# Recognition of adenosylcobinamide kinase by a nanobody

Adenosylcobinamide kinase is a bacterial enzyme of coenzyme B12 biosynthesis. The site considered here combined a helical surface, bearing leucine and tyrosine side chains, with neighboring loops rich in polar and charged residues.

Target sequence: MSGKIILVTGGARSGKSTFAEQYASEQRKTVAYIATAQIYDTEMQERVTMHRERRPNNWLTYEAPYADADTIKAAAASADVILFDCLTLYTSNLLLSSEAHKHREERVSYILNRVEQLIEAARQSTATVIFVTNEVGLGIVPDNALAREYRDMAGWVNQKVAASAEEVYLVVSGLPVELKKLAVKLGEGGVRHG

Starting nanobody sequence: EVQLVESGGGLVQPGGSLRLSCAASGGDFGLFRTGWFRQAPGKEREFVAAINLLIESTAYADSVKGRFTISADNSKNTAYLQMNSLKPEDTAVYYCAKLEGGRPTDWGQGTLVTVSS

Predicted starting complex, target first:
């Protein structure tokens, strides 16, 4: 039995987190929430404990800024639905970590490999895994090389997860659109959906 | 190794404003995740504000929300704390810090802010 992968993306304040939480809740199953935010990524009083109160009380919470395959496996052992919030923050955590390599190509390979490990663990699980992310590349191009590298990396992470996902939702102005139902498949002779 | 230098502290009247600066040198990753902390006489150091420029996110302690604004200018390797509507309770030595893993790893030497009539 293989796990289902869903990607939810959108811009800042698009409603994507609300949609992802509602999607998870409507499965009517046990939910694990994987939080990638670190201390001081949000308001001190709105840190993981306070943000937990916006979600149903019975959700399990895993604080995993540097989540790996074992994080997914542990969550899947306790829940049927995993909400991973979020890939863009996760990518930022990896890029800025002491584990990041000095050269751009090594950093790219490292981060994409870490994301592949999450995908593989999700696929090997029995859970539905919902990854939340951001369309960072639609914003203003930064004036700093590392920030541009992050922007590129976030885009590649999104593509990698989307390629593996059965469903991909773009949320714009609170309105979700399922992209794989609409996406063009060049050279494949038909429409394919995940 | 990043070095951080704060400036802009001083004596100000209640209701006044100050802008603190934190200049970074020597590091590639100095100001993408930066925090401001403060230590009042006889108290523990406390969190004030933080910024993550890669994800365009800010965080504030409840005691300063709406009055303080953190920002950064990567072209100048400088982070800022704009402090408005200052109160005597804001009197402290203010420190900037580089954040890694969400925790301070490198500190400036601090700048004194005194709010007194």
């Amino acid at each position: 039995m293989s796990g289902k992968i869903i990607l939810v993306t959108g811009g800042a304040r698009s409603g994507k987190s609300t949609f992802a939480e509602q999607y998870a809740s409507e499965q009517r199953k046990t939910v694990a929430y994987i939080a990638t935010a670190q201390i001081y990524d949000t308001e001190m009083q709105e840190r993981v404990t306070m943000h937990r109160e916006r979600r149903p009380n019975n959700w399990l919470t895993y604080e995993a800024p540097y989540a790996d395959a074992d994080t997914i496996k542990a969550a899947a052992a306790s829940a049927d639905v995993i909400l991973f919030d979020c890939l863009t923050l996760y990518t930022s955590n990896l890029l800025l970590s002491s584990e990041a390599h000095k050269h751009r190509e090594e950093r790219v390979s490292y981060i994409l490999n870490r994301v592949e490990q999450l995908i593989e663990a999700a696929r090997q699980s029995t859970a539905t895994v919902i990854f939340v992310t951001n369309e960072v590349g639609l914003g203003i191009v930064p004036d700093n090389a590392l920030a541009r590298e992050y922007r590129d990396m976030a885009g590649w992470v999104n593509q990698k997860v989307a390629a593996s996902a059965e469903e991909v939702y773009l949320v714009v102005s609170g309105l979700p659109v399922e992209l794989k139902k609409l996406a063009v498949k060049l050279g494949e002779g038909g429409v394919r959906h995940g | 190794e990043v070095q951080l230098v704060e400036s802009g502290g001083g004596l100000v009247q209640p209701g006044g404003s100050l802008r603190l600066s934190c200049a970074a040198s020597g590091g590639d990753f100095g100001l993408f995740r930066t925090g401001w902390f403060r230590q009042a006489p006889g108290k523990e150091r406390e969190f004030v504000a933080a910024i993550n420029l890669l994800i365009e996110s800010t965080a504030y302690a409840d005691s300063v929300k709406g009055r303080f604004t953190i920002s950064a200018d990567n072209s100048k390797n400088t982070a800022y704390l704009q402090m408005n509507s200052l109160k005597p309770e804001d009197t402290a030595v203010y420190y900037c810090a580089k954040l890694e893993g969400g925790r301070p790893t490198d500190w400036g030497q601090g700048t004194l802010v005194t709010v007194s009539s």

The binder had 117 residues, numbered here sequentially rather than by an antibody convention. In the starting model, its Phe29, Phe32 and Leu54, from the recognition loops CDR1 and CDR2, lay against the patch around target Leu96 and Leu146. Its framework residues Phe37 and Phe47 rested on target Tyr40, and the backbone of its third loop, CDR3, hydrogen-bonded to target Gln38.

All structures and binding effects were computed rather than measured, and may be mistaken.

## 1. Leu54 to Phe

With Leu54 changed to Phe, the nanobody ended up a weaker binder in the prediction. This CDR2 leucine had fitted against target Leu96, Ala147 and Tyr150, whereas the variant could not be placed reliably. A rigid ring may have been too bulky for a space that suited a branched aliphatic side chain. The starting design remained the current lead.

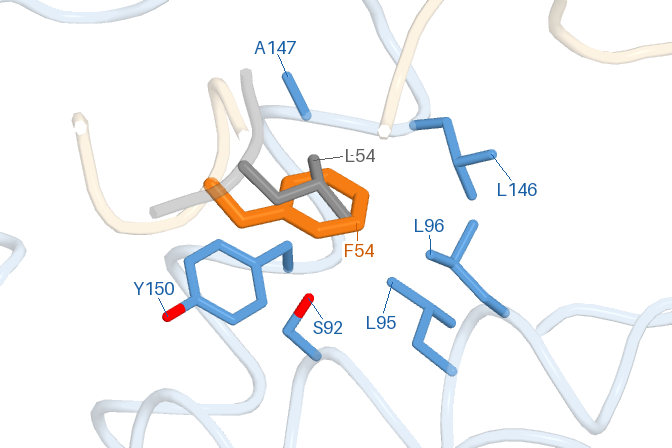
Binder Leu54 to Phe beside target Leu96, Leu146, Ala147 and Tyr150, with the old side chain gray, the new one orange and target residues blue. Only one of the repeated predictions is pictured each time, with dashes for its possible hydrogen bonds; the discussion ignores those that don't recur across predictions.

## 2. Phe32 to Val, Leu99 to Phe, Gly101 to Arg

Once Phe32 to Val, Leu99 to Phe and Gly101 to Arg were made, the binder was predicted to hold the target more tightly. In CDR1, the smaller Val32 kept contact with target Leu146 but gave up Asn144. In CDR3, Phe99 lay against target Tyr40, which leucine had only grazed, and Arg101 reached target Tyr66 in place of glycine's backbone hydrogen bond to Gln38.

Binder Asn52 also gained a hydrogen bond to target Ser92, while binder Arg33 lost one to target Gln38. Better coverage of the two tyrosines plausibly helped, although the edits were not separated. All three were carried forward.

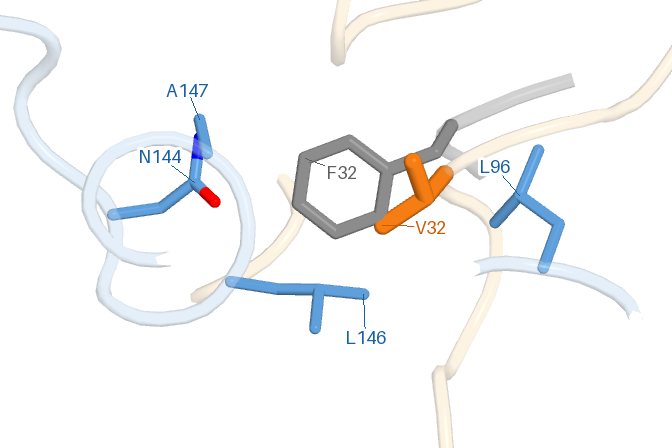
Binder Phe32 to Val, with target Leu96, Asn144, Leu146 and Ala147.

## 3. Phe29 to Met, Ala59 to Tyr

With Phe29 to Met and Ala59 to Tyr, predicted engagement of the target waned sharply. Binder Phe29 had been nestled among target Leu96, Ser98, Glu99, Arg107 and Leu146, while Ala59 in CDR2 sat against target Thr42 and hydrogen-bonded to it through its backbone. The variant gave no dependable model. Either losing the ring at 29 or crowding position 59 could have been responsible, and neither edit was kept.

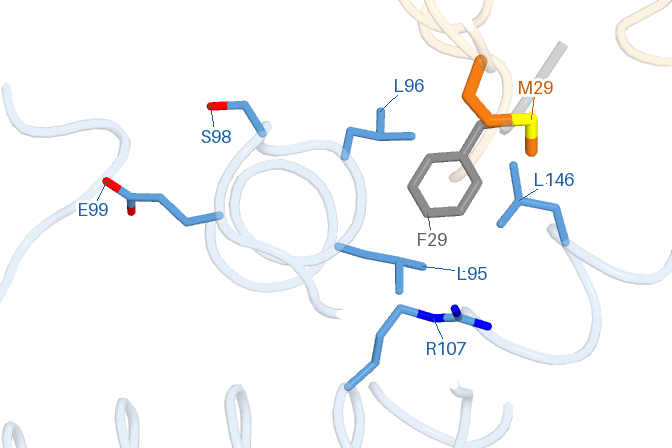
Binder Phe29 to Met, with target Leu96, Glu99, Arg107 and Leu146.

## 4. Thr34 to Gly, Glu100 to His

Thr34 to Gly and Glu100 to His moved predicted binding upward. Binder Glu100 in CDR3 had placed a negative charge close to target Glu99. Histidine only brushed target Leu96, Ser97 and Glu99, so relief of repulsion seemed a likelier benefit than new packing. Position 34 in CDR1 had no stable target contact before or after, though an indirect contribution remained possible. Both edits entered the current lead.

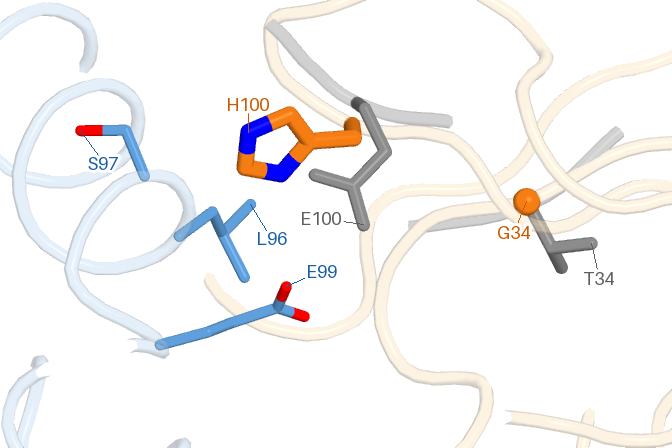
Binder Glu100 to His and Thr34 to Gly, with target Leu96, Ser97 and Glu99.

## 5. Phe29 to Ser, Val32 to Tyr, Arg33 to Asn

Against the current lead, Phe29 to Ser, Val32 to Tyr and Arg33 to Asn were predicted to leave a far poorer binder. These CDR1 residues had together covered target Leu96 and Leu146, and Arg33 had formed a salt bridge with target Asp41. No convincing arrangement emerged for the variant, which was set aside. Exchanging a large nonpolar ring for a small hydroxyl group was one likely cost among several.

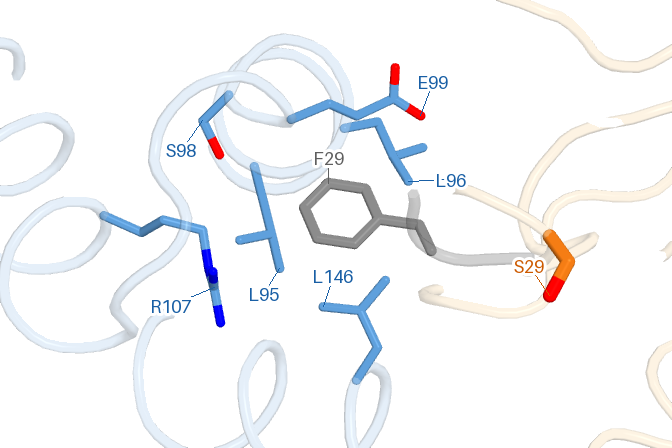
Binder Phe29 to Ser, with the variant laid onto the earlier design's pose beside target Leu96, Glu99, Arg107 and Leu146.

## 6. Phe29 to Gly, Phe99 to Leu, Arg101 to Gly

The effect of Phe29 to Gly, Phe99 to Leu and Arg101 to Gly on computed binding was strongly negative. Binder Gly29 retained only a glancing contact with target Leu146, and Gly101 merely skimmed target Gln38 and Tyr66, although Leu99 still met target Tyr40. The salt bridge from binder Asp28 to target Lys102 also disappeared. A new hydrogen bond from binder His100 to the backbone of target Leu96 apparently could not offset the lost packing, and the current lead stood.

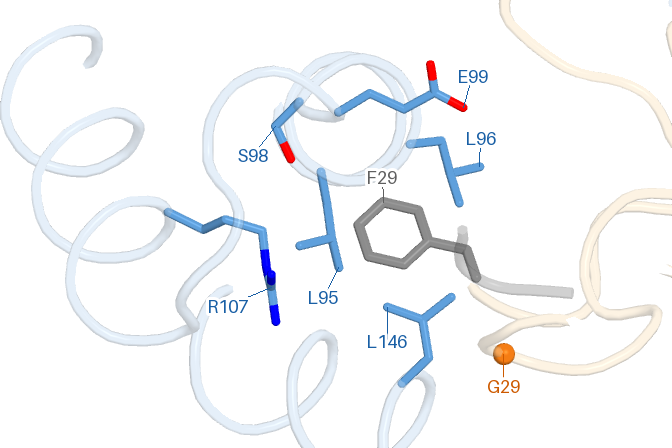
Binder Phe29 to Gly, with target Leu96, Glu99, Arg107 and Leu146.

## 7. Asp28 to Arg, Arg33 to Asn, Ile55 to Val

With Asp28 to Arg, Arg33 to Asn and Ile55 to Val swapped in, the nanobody became a stronger predicted binder. Binder Arg28 gave up aspartate's salt bridge to target Lys102, but lay along that residue and Glu99, forming hydrogen bonds with the latter that involved both backbones. It did so despite the nearby positive charge of target Arg107.

Binder Asn33 exchanged the salt bridge to target Asp41 for a hydrogen bond to Tyr40, and Val55 in CDR2 touched target Leu89 as well as Tyr150. Close fit and hydrogen bonding may thus have outweighed the ion pairs. All three edits were retained.

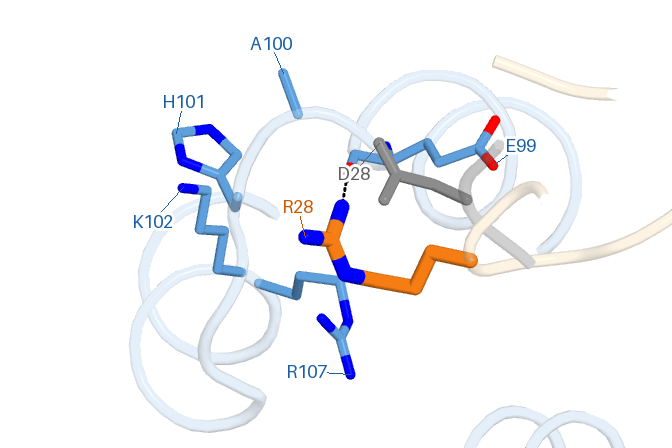
Binder Asp28 to Arg, with target Glu99, Lys102 and Arg107.

## 8. Phe29 to Lys, Lys98 to Arg, Arg101 to Gln

Once Phe29 to Lys, Lys98 to Arg and Arg101 to Gln were introduced, the modelled binder held the target much more loosely. Binder Lys29 offered a hydrogen bond to the backbone of target Leu96 in place of broad aromatic packing. In CDR3, the salt bridges from Lys98 to target Glu99 and from Arg101 to target Glu46 were lost. The whole binder shifted, and its Arg28 came away from target Lys102. A charge probably suited the leucine patch poorly, though the CDR3 losses may also have mattered. The edits were discarded.

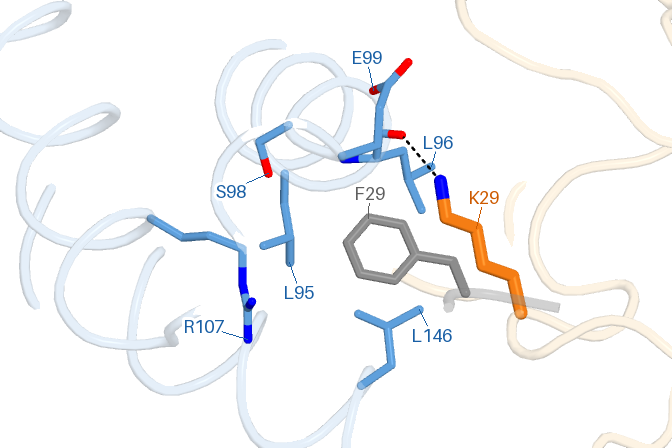
Binder Phe29 to Lys, with target Leu95, Leu96, Arg107 and Leu146.

## 9. Gly27 to Phe

After the edit of Gly27 to Phe, predicted engagement fell steeply. This CDR1 glycine had only grazed target Glu99, and the new ring found no lasting partner. Its neighbor Arg28 lost its hydrogen bonds and packing with target Glu99, although binder His100 gained contact there. Glycine may have permitted a backbone shape that positioned Arg28, so that a residue with little contact still mattered. The current lead kept Gly27.

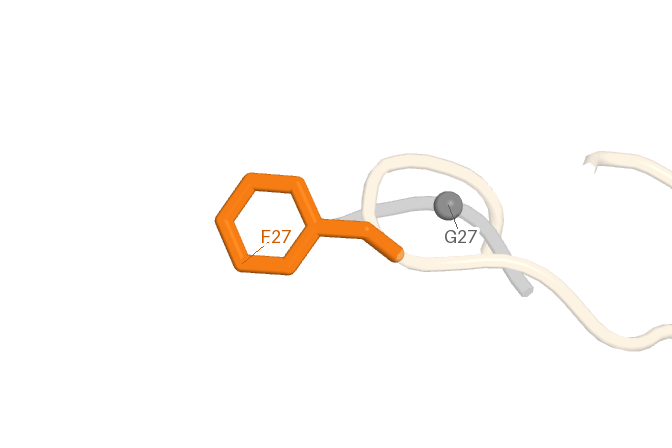
Binder Gly27 to Phe, with the old binder laid onto the new pose and no target residue near enough to be drawn.

## 10. Phe29 to Arg, Leu54 to Tyr

Phe29 to Arg and Leu54 to Tyr sent predicted binding far downward. Both original side chains had covered target Leu96 and Leu146, with Leu54 also meeting target Ser92, Ala147 and Tyr150. The variant had no trustworthy placement and was dropped. Added charge and bulk on this largely nonpolar surface offered an explanation consistent with earlier edits at both positions.

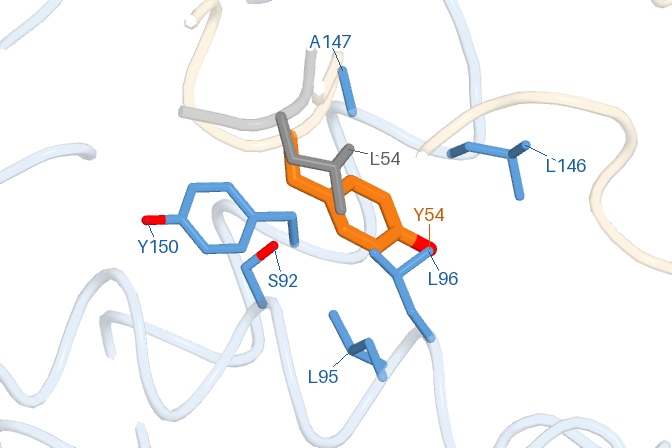
Binder Leu54 to Tyr, with target Ser92, Leu96, Leu146 and Tyr150.

## 11. Arg28 to Tyr, Phe29 to Asn, Arg101 to Lys

Relative to the current lead, Arg28 to Tyr, Phe29 to Asn and Arg101 to Lys were predicted to give a poorer binder. Neither new CDR1 residue held a stable contact, so their grip around target Glu99 was gone. Binder Lys101 still lay against target Tyr66 and Ser97 but lacked the salt bridge to Glu46. The CDR1 losses looked the more likely cause, and none of the edits was kept.

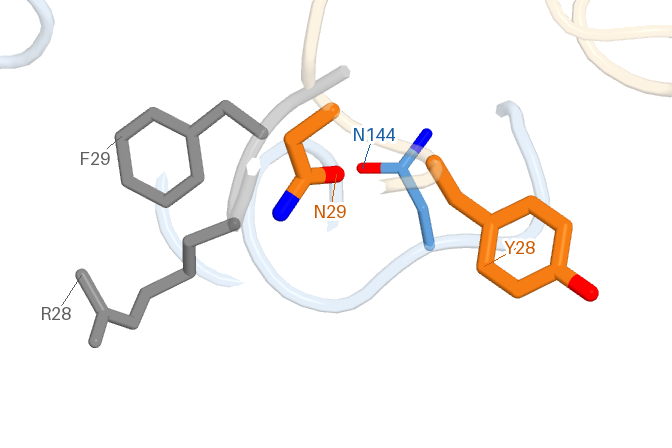
Binder Arg28 to Tyr and Phe29 to Asn, with the old binder laid onto the new pose and target Asn144 drawn.

## 12. Asn33 to Tyr, His100 to Arg, Arg101 to Gly

The predicted effect of Asn33 to Tyr, His100 to Arg and Arg101 to Gly was severely negative. Binder Asn33 had hydrogen-bonded to target Tyr40, His100 had rested on target Ser97, and Arg101 had engaged target Glu46, Tyr66 and Ser97. Without a reliable model of the variant, possible crowding at 33 or 100 could not be distinguished from loss of the side chain at 101. The current lead was unchanged.

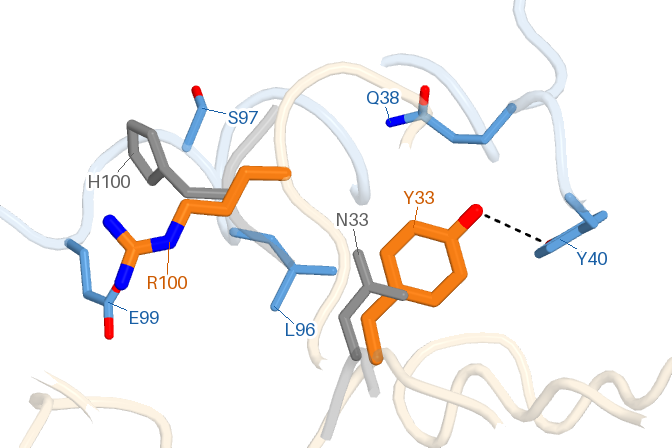
Binder Asn33 to Tyr and His100 to Arg, with target Tyr40, Leu96, Ser97 and Glu99.

## 13. Phe99 to Ile

With Phe99 changed to Ile, the nanobody came out a weaker binder in the calculation. Isoleucine still touched target Tyr40, but binder Asn33 lost its hydrogen bond to that tyrosine and binder Val32 left target Leu96. The flat ring may have organized this part of the interface in a way that a branched side chain could not. Phe99 stayed.

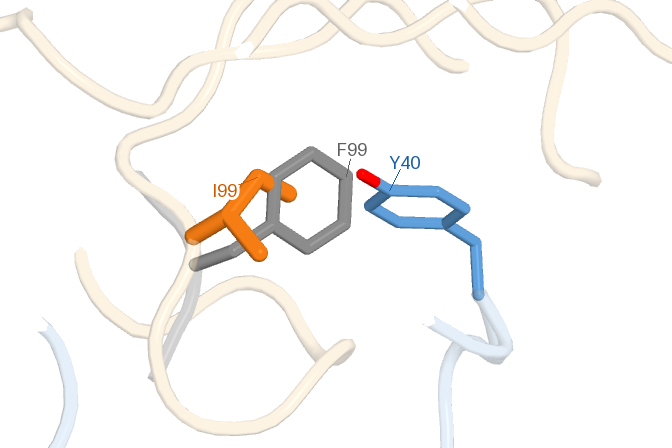
Binder Phe99 to Ile, with target Tyr40.

## 14. Arg101 to Ala

Once Arg101 was changed to Ala, the binder was expected to bind more loosely. Alanine preserved contact with target Tyr66 but reached neither Ser97 nor the charge of Glu46. This single edit suggested that length, positive charge or both were useful at this CDR3 position, and the arginine remained.

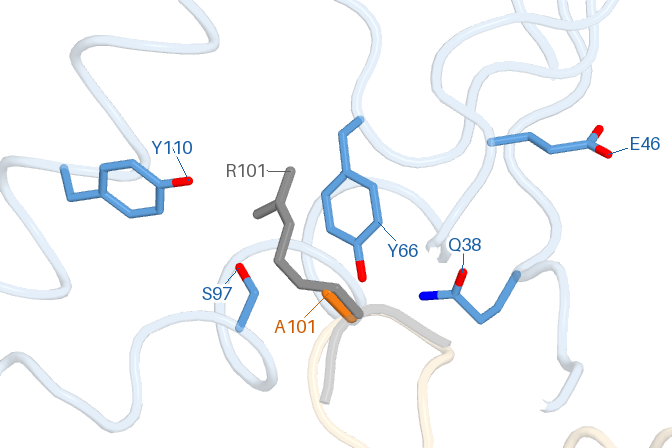
Binder Arg101 to Ala, with target Glu46, Tyr66 and Ser97.

## 15. Val32 to Gly, Arg101 to Lys

With Val32 to Gly and Arg101 to Lys, predicted engagement intensified. Binder Gly32 only brushed target Leu96, where valine had packed against both Leu96 and Leu146. Binder Lys101 kept target Tyr66 and Ser97 but lost the salt bridge to Glu46, and binder Asn33 and Val55 also shed some packing. These contacts did not explain the gain. Both edits passed into the current lead.

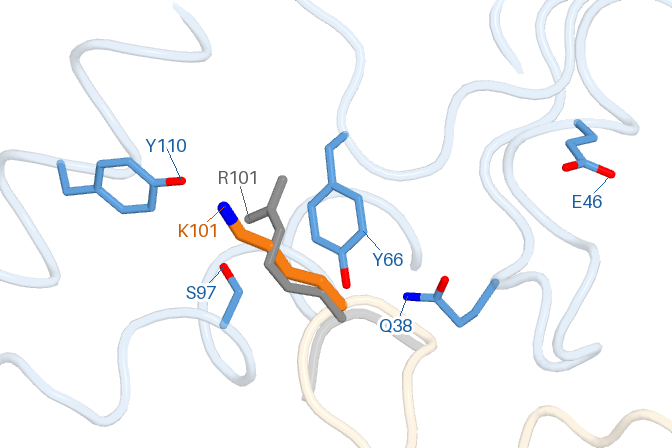
Binder Arg101 to Lys, with target Glu46, Tyr66 and Ser97.

## 16. Gly30 to Pro, Ser57 to Pro, Lys101 to Arg

For Gly30 to Pro, Ser57 to Pro and Lys101 to Arg, the direction of predicted binding was steeply downward. Binder Gly30 and Ser57 had made only light contact with target Glu99 and Leu89, respectively, while Lys101 lay on target Tyr66 and Ser97. The variant could not be positioned with confidence and was rejected. Proline restricts the backbone and removes its amide hydrogen, so distortion of CDR1 or CDR2 was plausible.

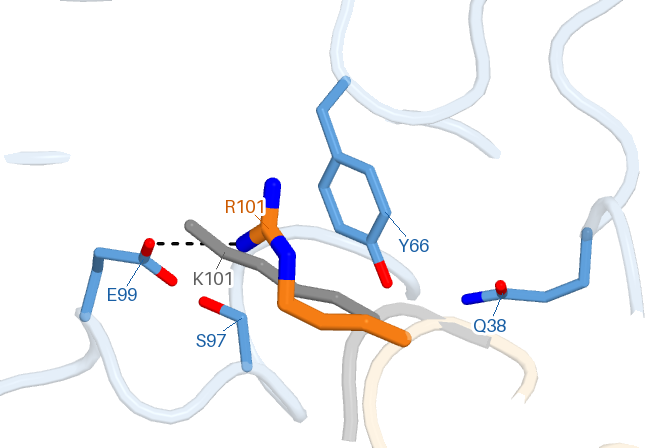
Binder Lys101 to Arg, with target Gln38, Tyr66, Ser97 and Glu99.

## 17. Lys101 to Arg

Against the current lead, Lys101 to Arg alone was predicted to make a better binder. Both side chains met target Tyr66 and Ser97, so no new contact accounted for the difference, though the flat guanidinium group may have suited the tyrosine ring. The edit was carried forward.

This result implicated one or both prolines in trial 16. It also isolated Val32 to Gly as favorable, since that edit was now the only difference from the lead established in trial 7.

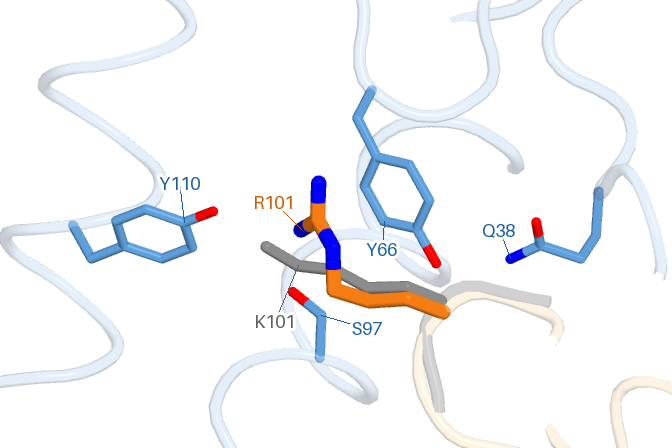
Binder Lys101 to Arg, with target Gln38, Tyr66, Ser97 and Tyr110.

## 18. Gly102 to Arg

The effect of Gly102 to Arg on predicted binding was negative. This CDR3 position kept its main-chain hydrogen bond to the backbone of target Asp41 and added packing against target Ile39 and Asp41, but binder Arg101 lost contact with target Ser97. Adjacent arginines may have crowded or repelled one another, or the loop may have needed glycine's flexibility. The edit was not retained.

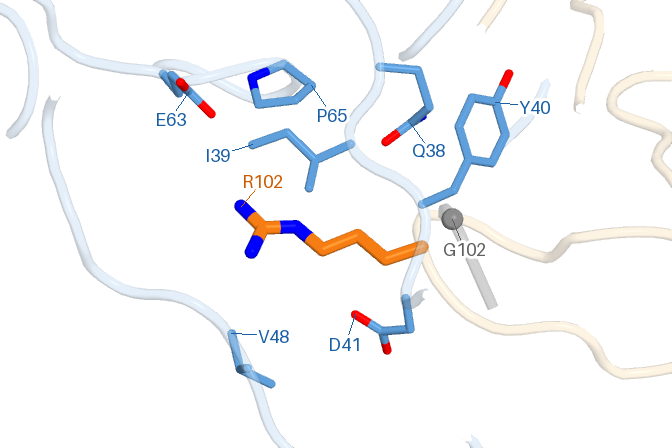
Binder Gly102 to Arg, with target Gln38, Ile39, Tyr40 and Asp41.

## The resulting design and the target's preferences

The best design overall came from trial 17. It had a confidently modelled interface and was predicted to bind far better than the starting nanobody. Its net edits were Asp28 to Arg, Phe32 to Gly, Arg33 to Asn, Thr34 to Gly, Ile55 to Val, Leu99 to Phe, Glu100 to His and Gly101 to Arg.

Final sequence: EVQLVESGGGLVQPGGSLRLSCAASGGRFGLGNGGWFRQAPGKEREFVAAINLLVESTAYADSVKGRFTISADNSKNTAYLQMNSLKPEDTAVYYCAKFHRGRPTDWGQGTLVTVSS

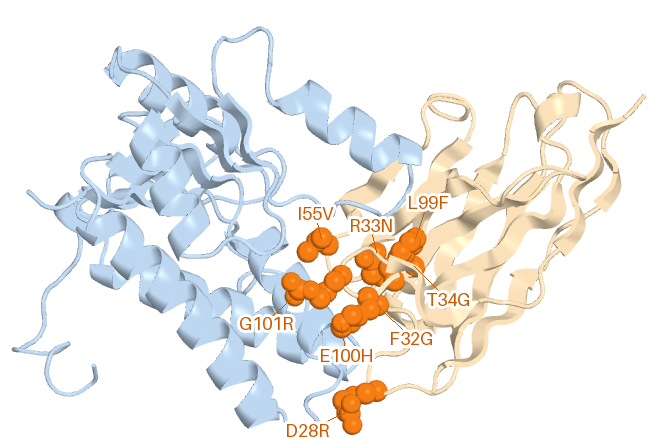
The whole final complex, with the target pale blue, the binder pale orange and side chains that differ from the start as orange spheres.

The predictions favored nonpolar cover for target Leu96 and Leu146, supplied by binder Phe29 and Leu54. Every variant lacking Phe29 fared worse, although each carried other edits, and both variants with an aromatic ring at 54 lost ground. Around target Tyr40, they favored an aromatic residue at binder position 99, accompanied by packing from Phe47, Ala50 and Ala59 and a hydrogen bond from Asn33. Against target Tyr66 and Ser97, arginine at binder position 101 was preferred to lysine or alanine.

Near target Glu99, the favored binder offered hydrogen bonds from Arg28 and the Phe29 backbone, a salt bridge from Lys98, and histidine rather than an acid at 100. It had glycine at 27, 32 and 102, where larger side chains did less well even when they added contacts. On the whole, the predictions favored avoiding small or polar replacements at 29, extra bulk at 54 or at those glycines, and the pair of prolines at 30 and 57.